Shaping a nanobody against the RelE toxin

The surface this nanobody covers is a patch of strands and flanking loops on RelE, the mRNA-degrading endonuclease of an Actinomycetospora RelBE toxin-antitoxin system. All structures here are predicted, and every binding outcome comes from scoring their interfaces rather than from measurement.

The target sequence is MYRVETVGEDIDAAIDALPRDFVPAFDDLRSSLQEAPWDIGRPYVASNPRGSRTATFGPEGRGLVLYVVQERERVVALWQVTVAPI

The starting nanobody is DVQLVESGGGLVQPGGSLRLSCAASGRTSSIYIMGWFRQAPGKEREFIGAIDVVFGRTYYAVSEKGRFTISRDNSKNTLYLQMNSLRPEDTAVYYCAALKVVTFSSSPSDYDYWGQGTLVTVSS

A model of the two together, with the target as the first chain:
Amino acid sequence: MYRVETVGEDIDAAIDALPRDFVPAFDDLRSSLQEAPWDIGRPYVASNPRGSRTATFGPEGRGLVLYVVQERERVVALWQVTVAPI
Amino acid sequence: DVQLVESGGGLVQPGGSLRLSCAASGRTSSIYIMGWFRQAPGKEREFIGAIDVVFGRTYYAVSEKGRFTISRDNSKNTLYLQMNSLRPEDTAVYYCAALKVVTFSSSPSDYDYWGQGTLVTVSS
Repeated sequence: MYRVETVGEDIDAAIDALPRDFVPAFDDLRSSLQEAPWDIGRPYVASNPRGSRTATFGPEGRGLVLYVVQERERVVALWQVTVAPI
Repeated sequence: DVQLVESGGGLVQPGGSLRLSCAASGRTSSIYIMGWFRQAPGKEREFIGAIDVVFGRTYYAVSEKGRFTISRDNSKNTLYLQMNSLRPEDTAVYYCAALKVVTFSSSPSDYDYWGQGTLVTVSS
């Protein structure tokens, strides 16, 4: 299993500020990232599949996470968590 | 569905500047990436750069640094291309394109929506 970590306090704050209807889906995504981070989401840059990745969560896929898989450390580093505006 | 309409093209002298706009309308909540391509006479469509509307990051073609800047109006689904120090080689039809996924791509075949293009002519 991988450890899911944020890269800083501003990401922790973004998670804490998630709207209520996004929280269970974020927890489910976090669990999926712990199990198989390469099997979910998609590359952030198509020509760099070993680089950063994005995944969606929550209602209408409006929750988004930008993350990097640090394979040697078995860590998923969350670089950004946000809810896309309507 | 989604409509993209470019504007701002025209005739400009070498060394001049021009700002292109792309207005997106329709089901714009499904759009995560907006980008610019161009096609010069007799050449293939060439990627310039793109912006993701979620994280706000830009991604430029390896060859396109310094003269062109992509930005977006936060209050509208409007994409801009600021072009400075224009040269005759920049003469092309400029296209706005959009993606339904949050993955930057330089390949025209990956893009879901396209505008009709706006012509930019750089000539003395």

Numbering runs sequentially along each chain, not by an antibody scheme. In the binder's CDR2, Phe55 lies across target Tyr44 and the strand residues Leu64, Val65, Leu66, Gln80 and Thr82. Binder Asp52 and Arg57 hydrogen-bond to target Tyr44 and Gln80, respectively. CDR3 follows the target loop from Arg42 to Ala46. Each new design mutates the best so far, called the working design.

The first design carries Y59V, V101W and S105W, and it scores far below the start. Originally, binder Tyr59 rests on target Val45, binder Val101 meets target Arg42, and binder Ser105 grazes target Ala46. The mutant has no reliable placement. Two bulky indoles may crowd the loop, or valine may be too short to replace tyrosine.

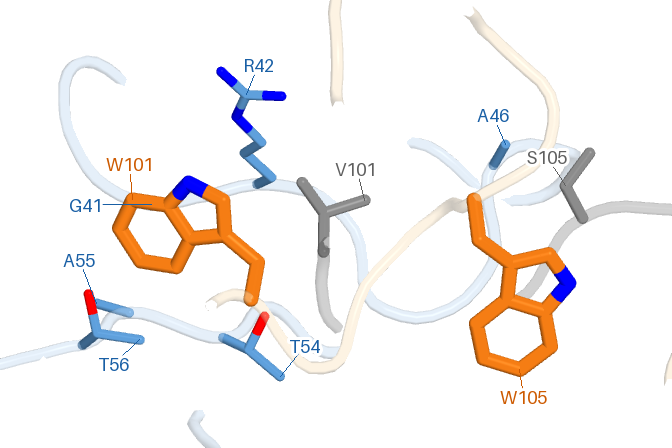
V101W and S105W near target Arg42, Ala46 and Thr54, with old side chains gray, new ones orange and target residues blue. These views use one predicted model apiece and draw its polar contacts as dashes; the text follows the consensus of the predictions, so the two can differ.

With F55T and F104W, predicted binding is much weaker, and the binding geometry becomes uncertain. Threonine probably cannot cover the strands as binder Phe55 does. Tryptophan could also disturb the backbone hydrogen bonds that binder Phe104 makes with target Tyr44 and Ala46.

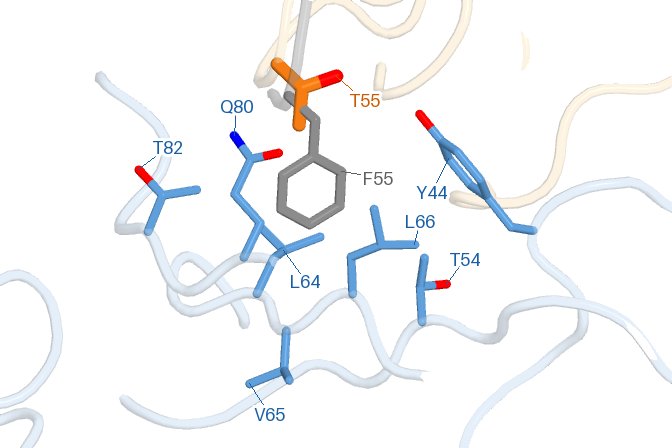
F55T overlaid on the earlier pose, with target Tyr44, Leu64 and Leu66.

Pairing F55H with R57W is predicted to destabilize the complex greatly. No dependable pose emerges, but histidine would put a smaller, more polar ring against the target's leucines, while tryptophan replaces the arginine that bonds to target Gln80.

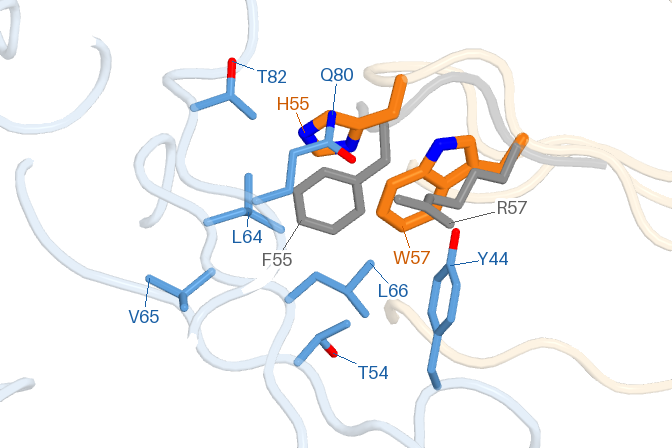
F55H and R57W overlaid on the earlier pose, with target Tyr44, Leu66 and Gln80.

The combination D52I, F55S and Y59M ranks far lower, so the start remains the working design. The new contacts cannot be assigned. Chemically, isoleucine cannot reproduce the side-chain hydrogen bonding of binder Asp52, and serine offers little of the nonpolar surface of binder Phe55.

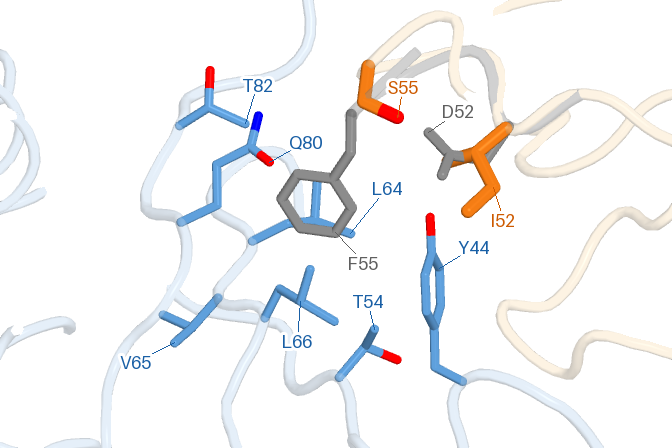
F55S and D52I overlaid on the earlier pose, with target Tyr44, Leu64 and Thr82.

With Y32F, V102L and S105T, predicted binding is stronger, and this becomes the working design. Binder Leu102 keeps valine's packing against target Tyr44 and Thr54 and its backbone hydrogen bond to the latter, but loses target Leu64. Binder residues 32 and 105 only brush the target before and after. These contacts do not explain the gain, and no single mutation can be credited.

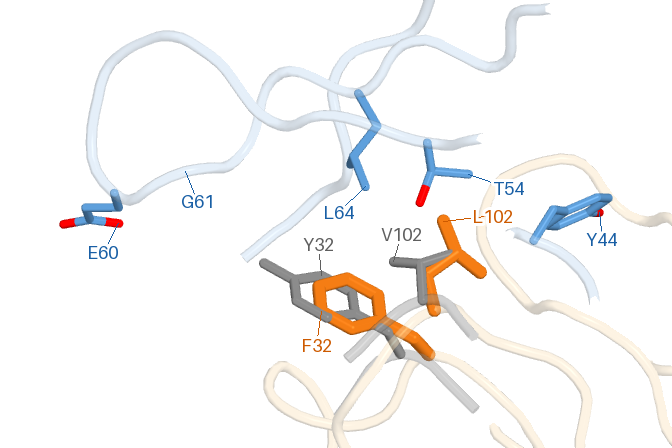
V102L and Y32F near target Tyr44, Thr54, Gly61 and Leu64.

Adding D52N and F104L makes predicted affinity much lower. Both look conservative, yet the binder no longer has a clear position. Binder Asp52 and Phe104 both engage target Tyr44, so losing the charge of one or the aromatic ring of the other may loosen the hold on that residue.

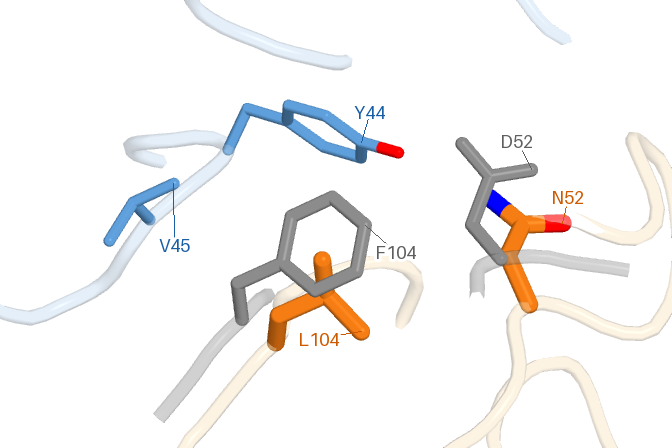
F104L and D52N beside target Tyr44 and Val45.

A design with F55L, T103L and F104N scores far below the working design. Its contacts are unresolved, but it removes aromatic rings that face both the strands and the loop. It also replaces binder Thr103, which hydrogen-bonds to the backbone of target Pro43, with a side chain that cannot.

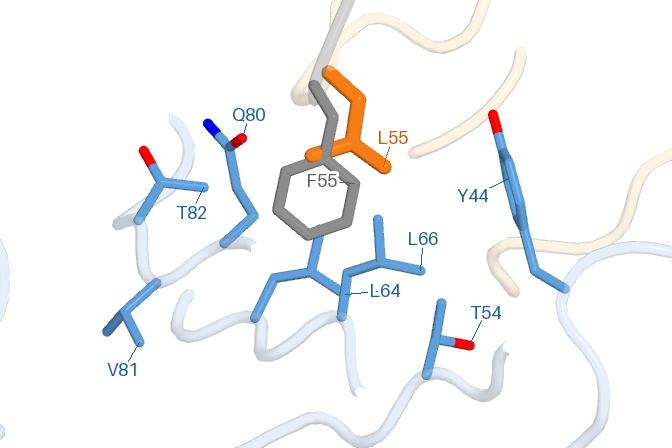
F55L among target Tyr44, Leu64, Leu66 and Thr82.

Together, T103Y and F104V rank much lower. Binder Val104 retains the backbone bonds and packing partners of phenylalanine, while binder Tyr103 still meets target Ala46 but loses the bond to target Pro43. New CDR2 contacts with target Gln80 and Tyr44 do not compensate. The missing bond or valine's smaller surface could be responsible: touching the same residues need not mean packing equally well.

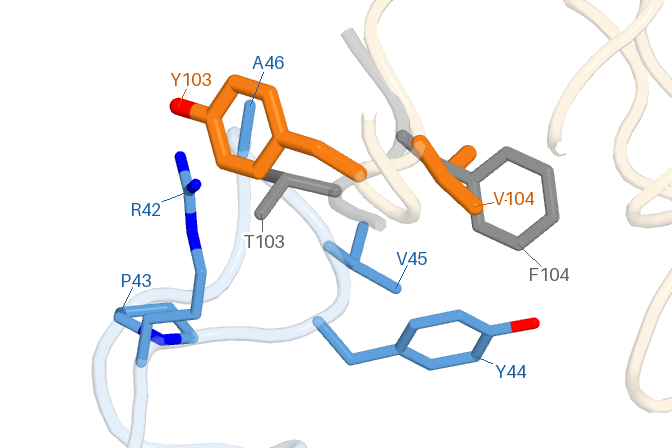
F104V and T103Y along the target loop from Arg42 to Ala46.

For D52M with L102Q, predicted binding is far weaker, and no trustworthy arrangement is found. Methionine removes the carboxylate beside target Tyr44, and glutamine brings a polar amide to where leucine covers target Tyr44 and Thr54. Either reversal of polarity may be costly.

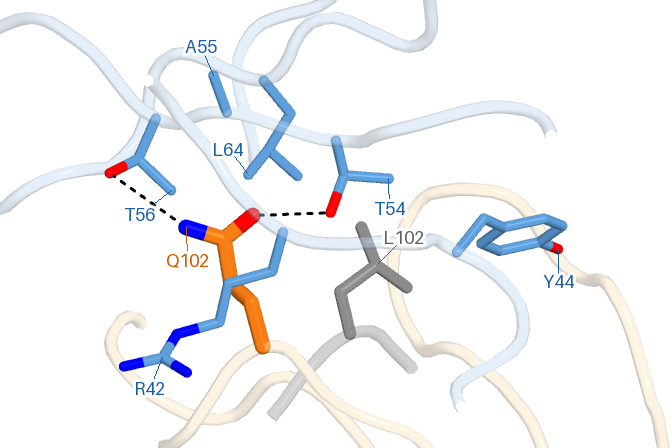
L102Q near target Tyr44, Thr54 and Leu64.

The mutations F32Y and Y59P lower predicted affinity. Binder Tyr32 now sits against target Leu64, which phenylalanine only skims, and binder Pro59 touches target Tyr44 as well as Val45. The added contacts do not account for the decline, although proline might strain the binder's backbone.

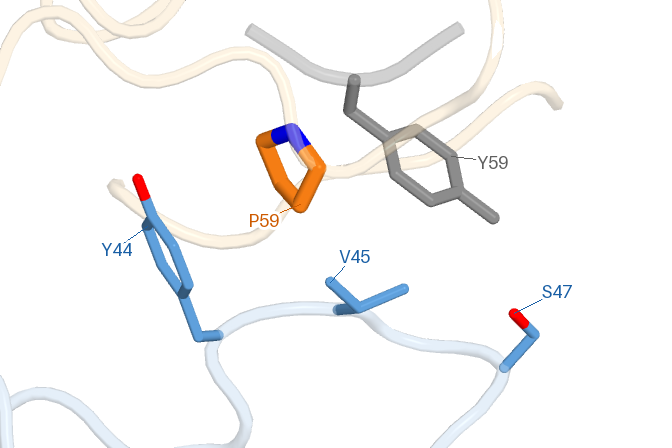
Y59P beside target Tyr44, Val45 and Ser47.

Introducing V54I and F55W is predicted to stabilize the complex, and both are carried into the working design. Binder Ile54 keeps target Leu64 and reaches Thr82. Binder Trp55 keeps phenylalanine's strand contacts, adds target Tyr44 and Thr54, and hydrogen-bonds to target Thr82. The larger side chains plausibly fill this patch better, with the indole offering a donor that phenylalanine lacks.

Elsewhere, binder Ser29 gains a backbone hydrogen bond to target Arg62, binder Tyr59 bonds to target Ser47, and binder Leu102 meets target Leu64. Binder Arg57 gives up its bond to target Gln80. The gain may therefore be spread across the interface.

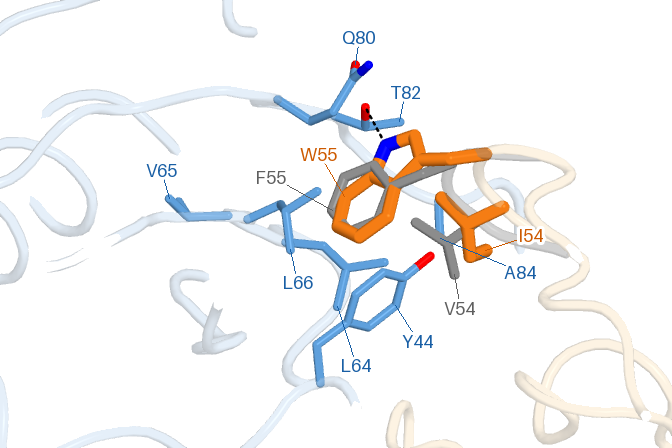
F55W and V54I among target Tyr44, Leu64, Leu66 and Thr82.

The next design, with S29I, W55Q and R57Y, ranks far lower and cannot be placed with confidence. Losing the broad indole of binder Trp55 is a likely cause. However, binder Ser29 contacts target Arg62 and Ile86, and binder Arg57 leans on target Tyr44, so their replacement may contribute.

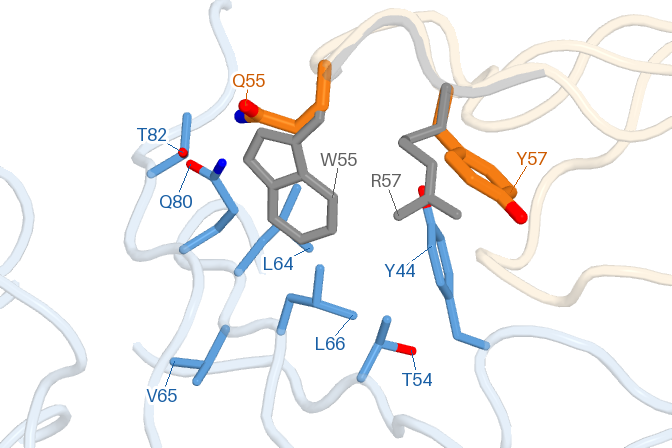
W55Q and R57Y overlaid on the earlier pose, with target Tyr44, Leu64 and Thr82.

Predicted binding is weaker with W55F and R57D. Binder Phe55 loses target Tyr44, Thr54 and the hydrogen bond to Thr82. Binder Ile54 also parts from target Thr82, and binder Ser29 loses its bond to target Arg62. A new hydrogen bond from binder Asp57 to target Tyr44 is apparently too little in return.

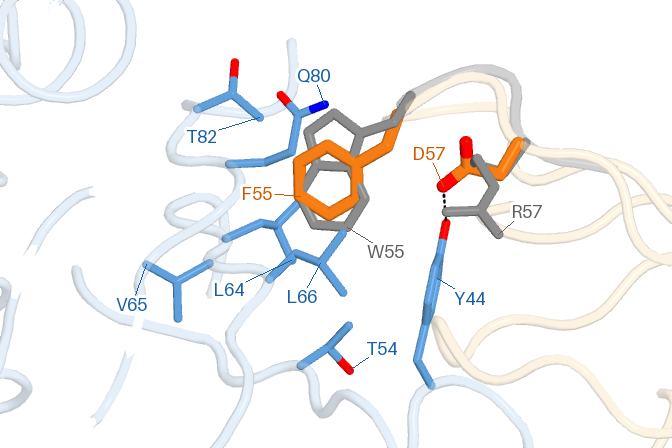
W55F and R57D near target Tyr44, Gln80 and Thr82.

Combining I54F, W55L and T103Y gives much lower predicted affinity. Binder Phe54 leaves target Leu64 and Thr82 for Ala84 and Pro85, perhaps because the ring does not fit isoleucine's space. Binder Leu55 reaches only target Tyr44 and Gln80. Binder Tyr103 spreads along the loop but again lacks the bond to target Pro43.

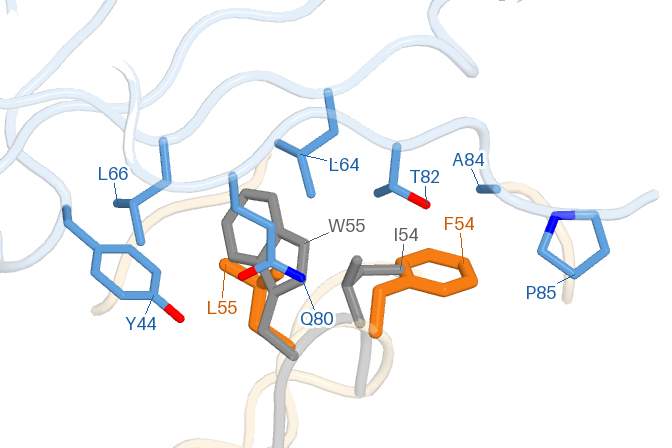
W55L and I54F near target Tyr44, Gln80, Ala84 and Pro85.

A design with F32Y and W55F scores below the working design. Binder Tyr32 trades target Leu64 for a glancing contact with Gly61, and binder Phe55 again forfeits tryptophan's extra packing and hydrogen bond. Supporting contacts from binder Ser29, Ile54 and Leu102 disappear, although binder Arg57 recovers its bond to target Gln80. Both designs containing W55F decline, which suggests a preference for tryptophan, though neither isolates it.

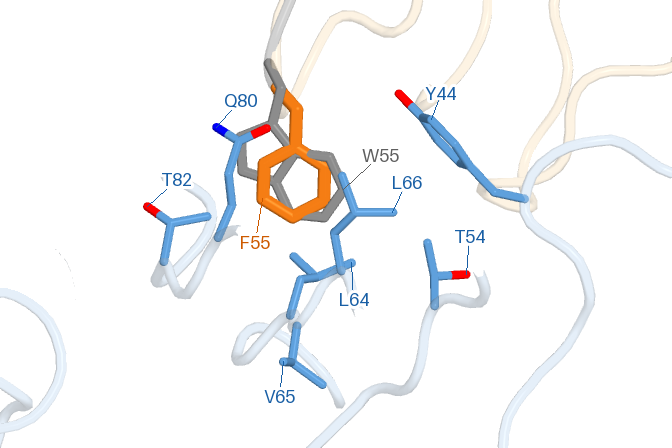
W55F among target Tyr44, Thr54, Leu64 and Thr82.

D52I with F104Y is predicted to destabilize the complex severely, leaving no credible pose. Tyrosine adds only a hydroxyl to the ring lying on target Tyr44 and Val45, whereas isoleucine removes a hydrogen-bonding partner of that target tyrosine. The latter seems more disruptive, but either could be responsible.

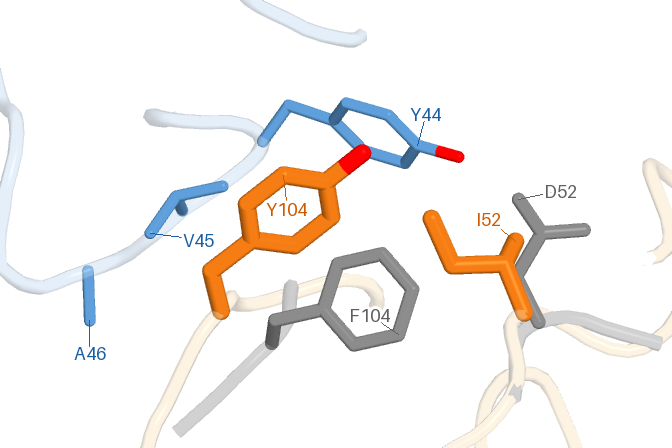
F104Y and D52I overlaid on the earlier pose, with target Tyr44, Val45 and Ala46.

The best design overall carries Y32F, V54I, F55W, V102L and S105T. It ranks far higher than the start, and its interface is predicted with confidence.

Its sequence is DVQLVESGGGLVQPGGSLRLSCAASGRTSSIFIMGWFRQAPGKEREFIGAIDVIWGRTYYAVSEKGRFTISRDNSKNTLYLQMNSLRPEDTAVYYCAALKVLTFTSSPSDYDYWGQGTLVTVSS

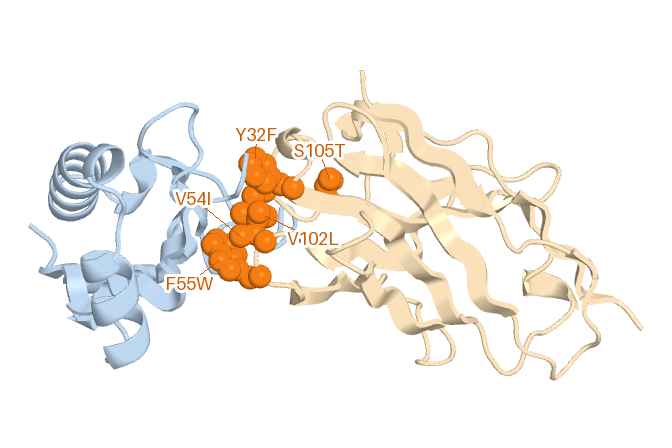
The final complex, with the target pale blue, the binder pale orange and side chains that differ from the start as orange spheres.

On this target, the predictions favor broad nonpolar coverage of the strands. Binder position 55 is best served by a large aromatic, particularly a tryptophan that also bonds to target Thr82, accompanied by aliphatic side chains such as isoleucine at 54 and leucine at 102. Along the target loop around Tyr44, they favor keeping binder Asp52 and Thr103 for hydrogen bonding, and binder Tyr59 and Phe104 for aromatic packing, with the latter also pairing backbone to backbone.

The predictions disfavor smaller or more polar residues at binder position 55, bulky ones at 103, and replacement of binder Asp52, Tyr59 or Phe104, even by similar residues at 52 and 104. Because the mutations always come in groups, these preferences are inferred from recurring patterns rather than established one position at a time.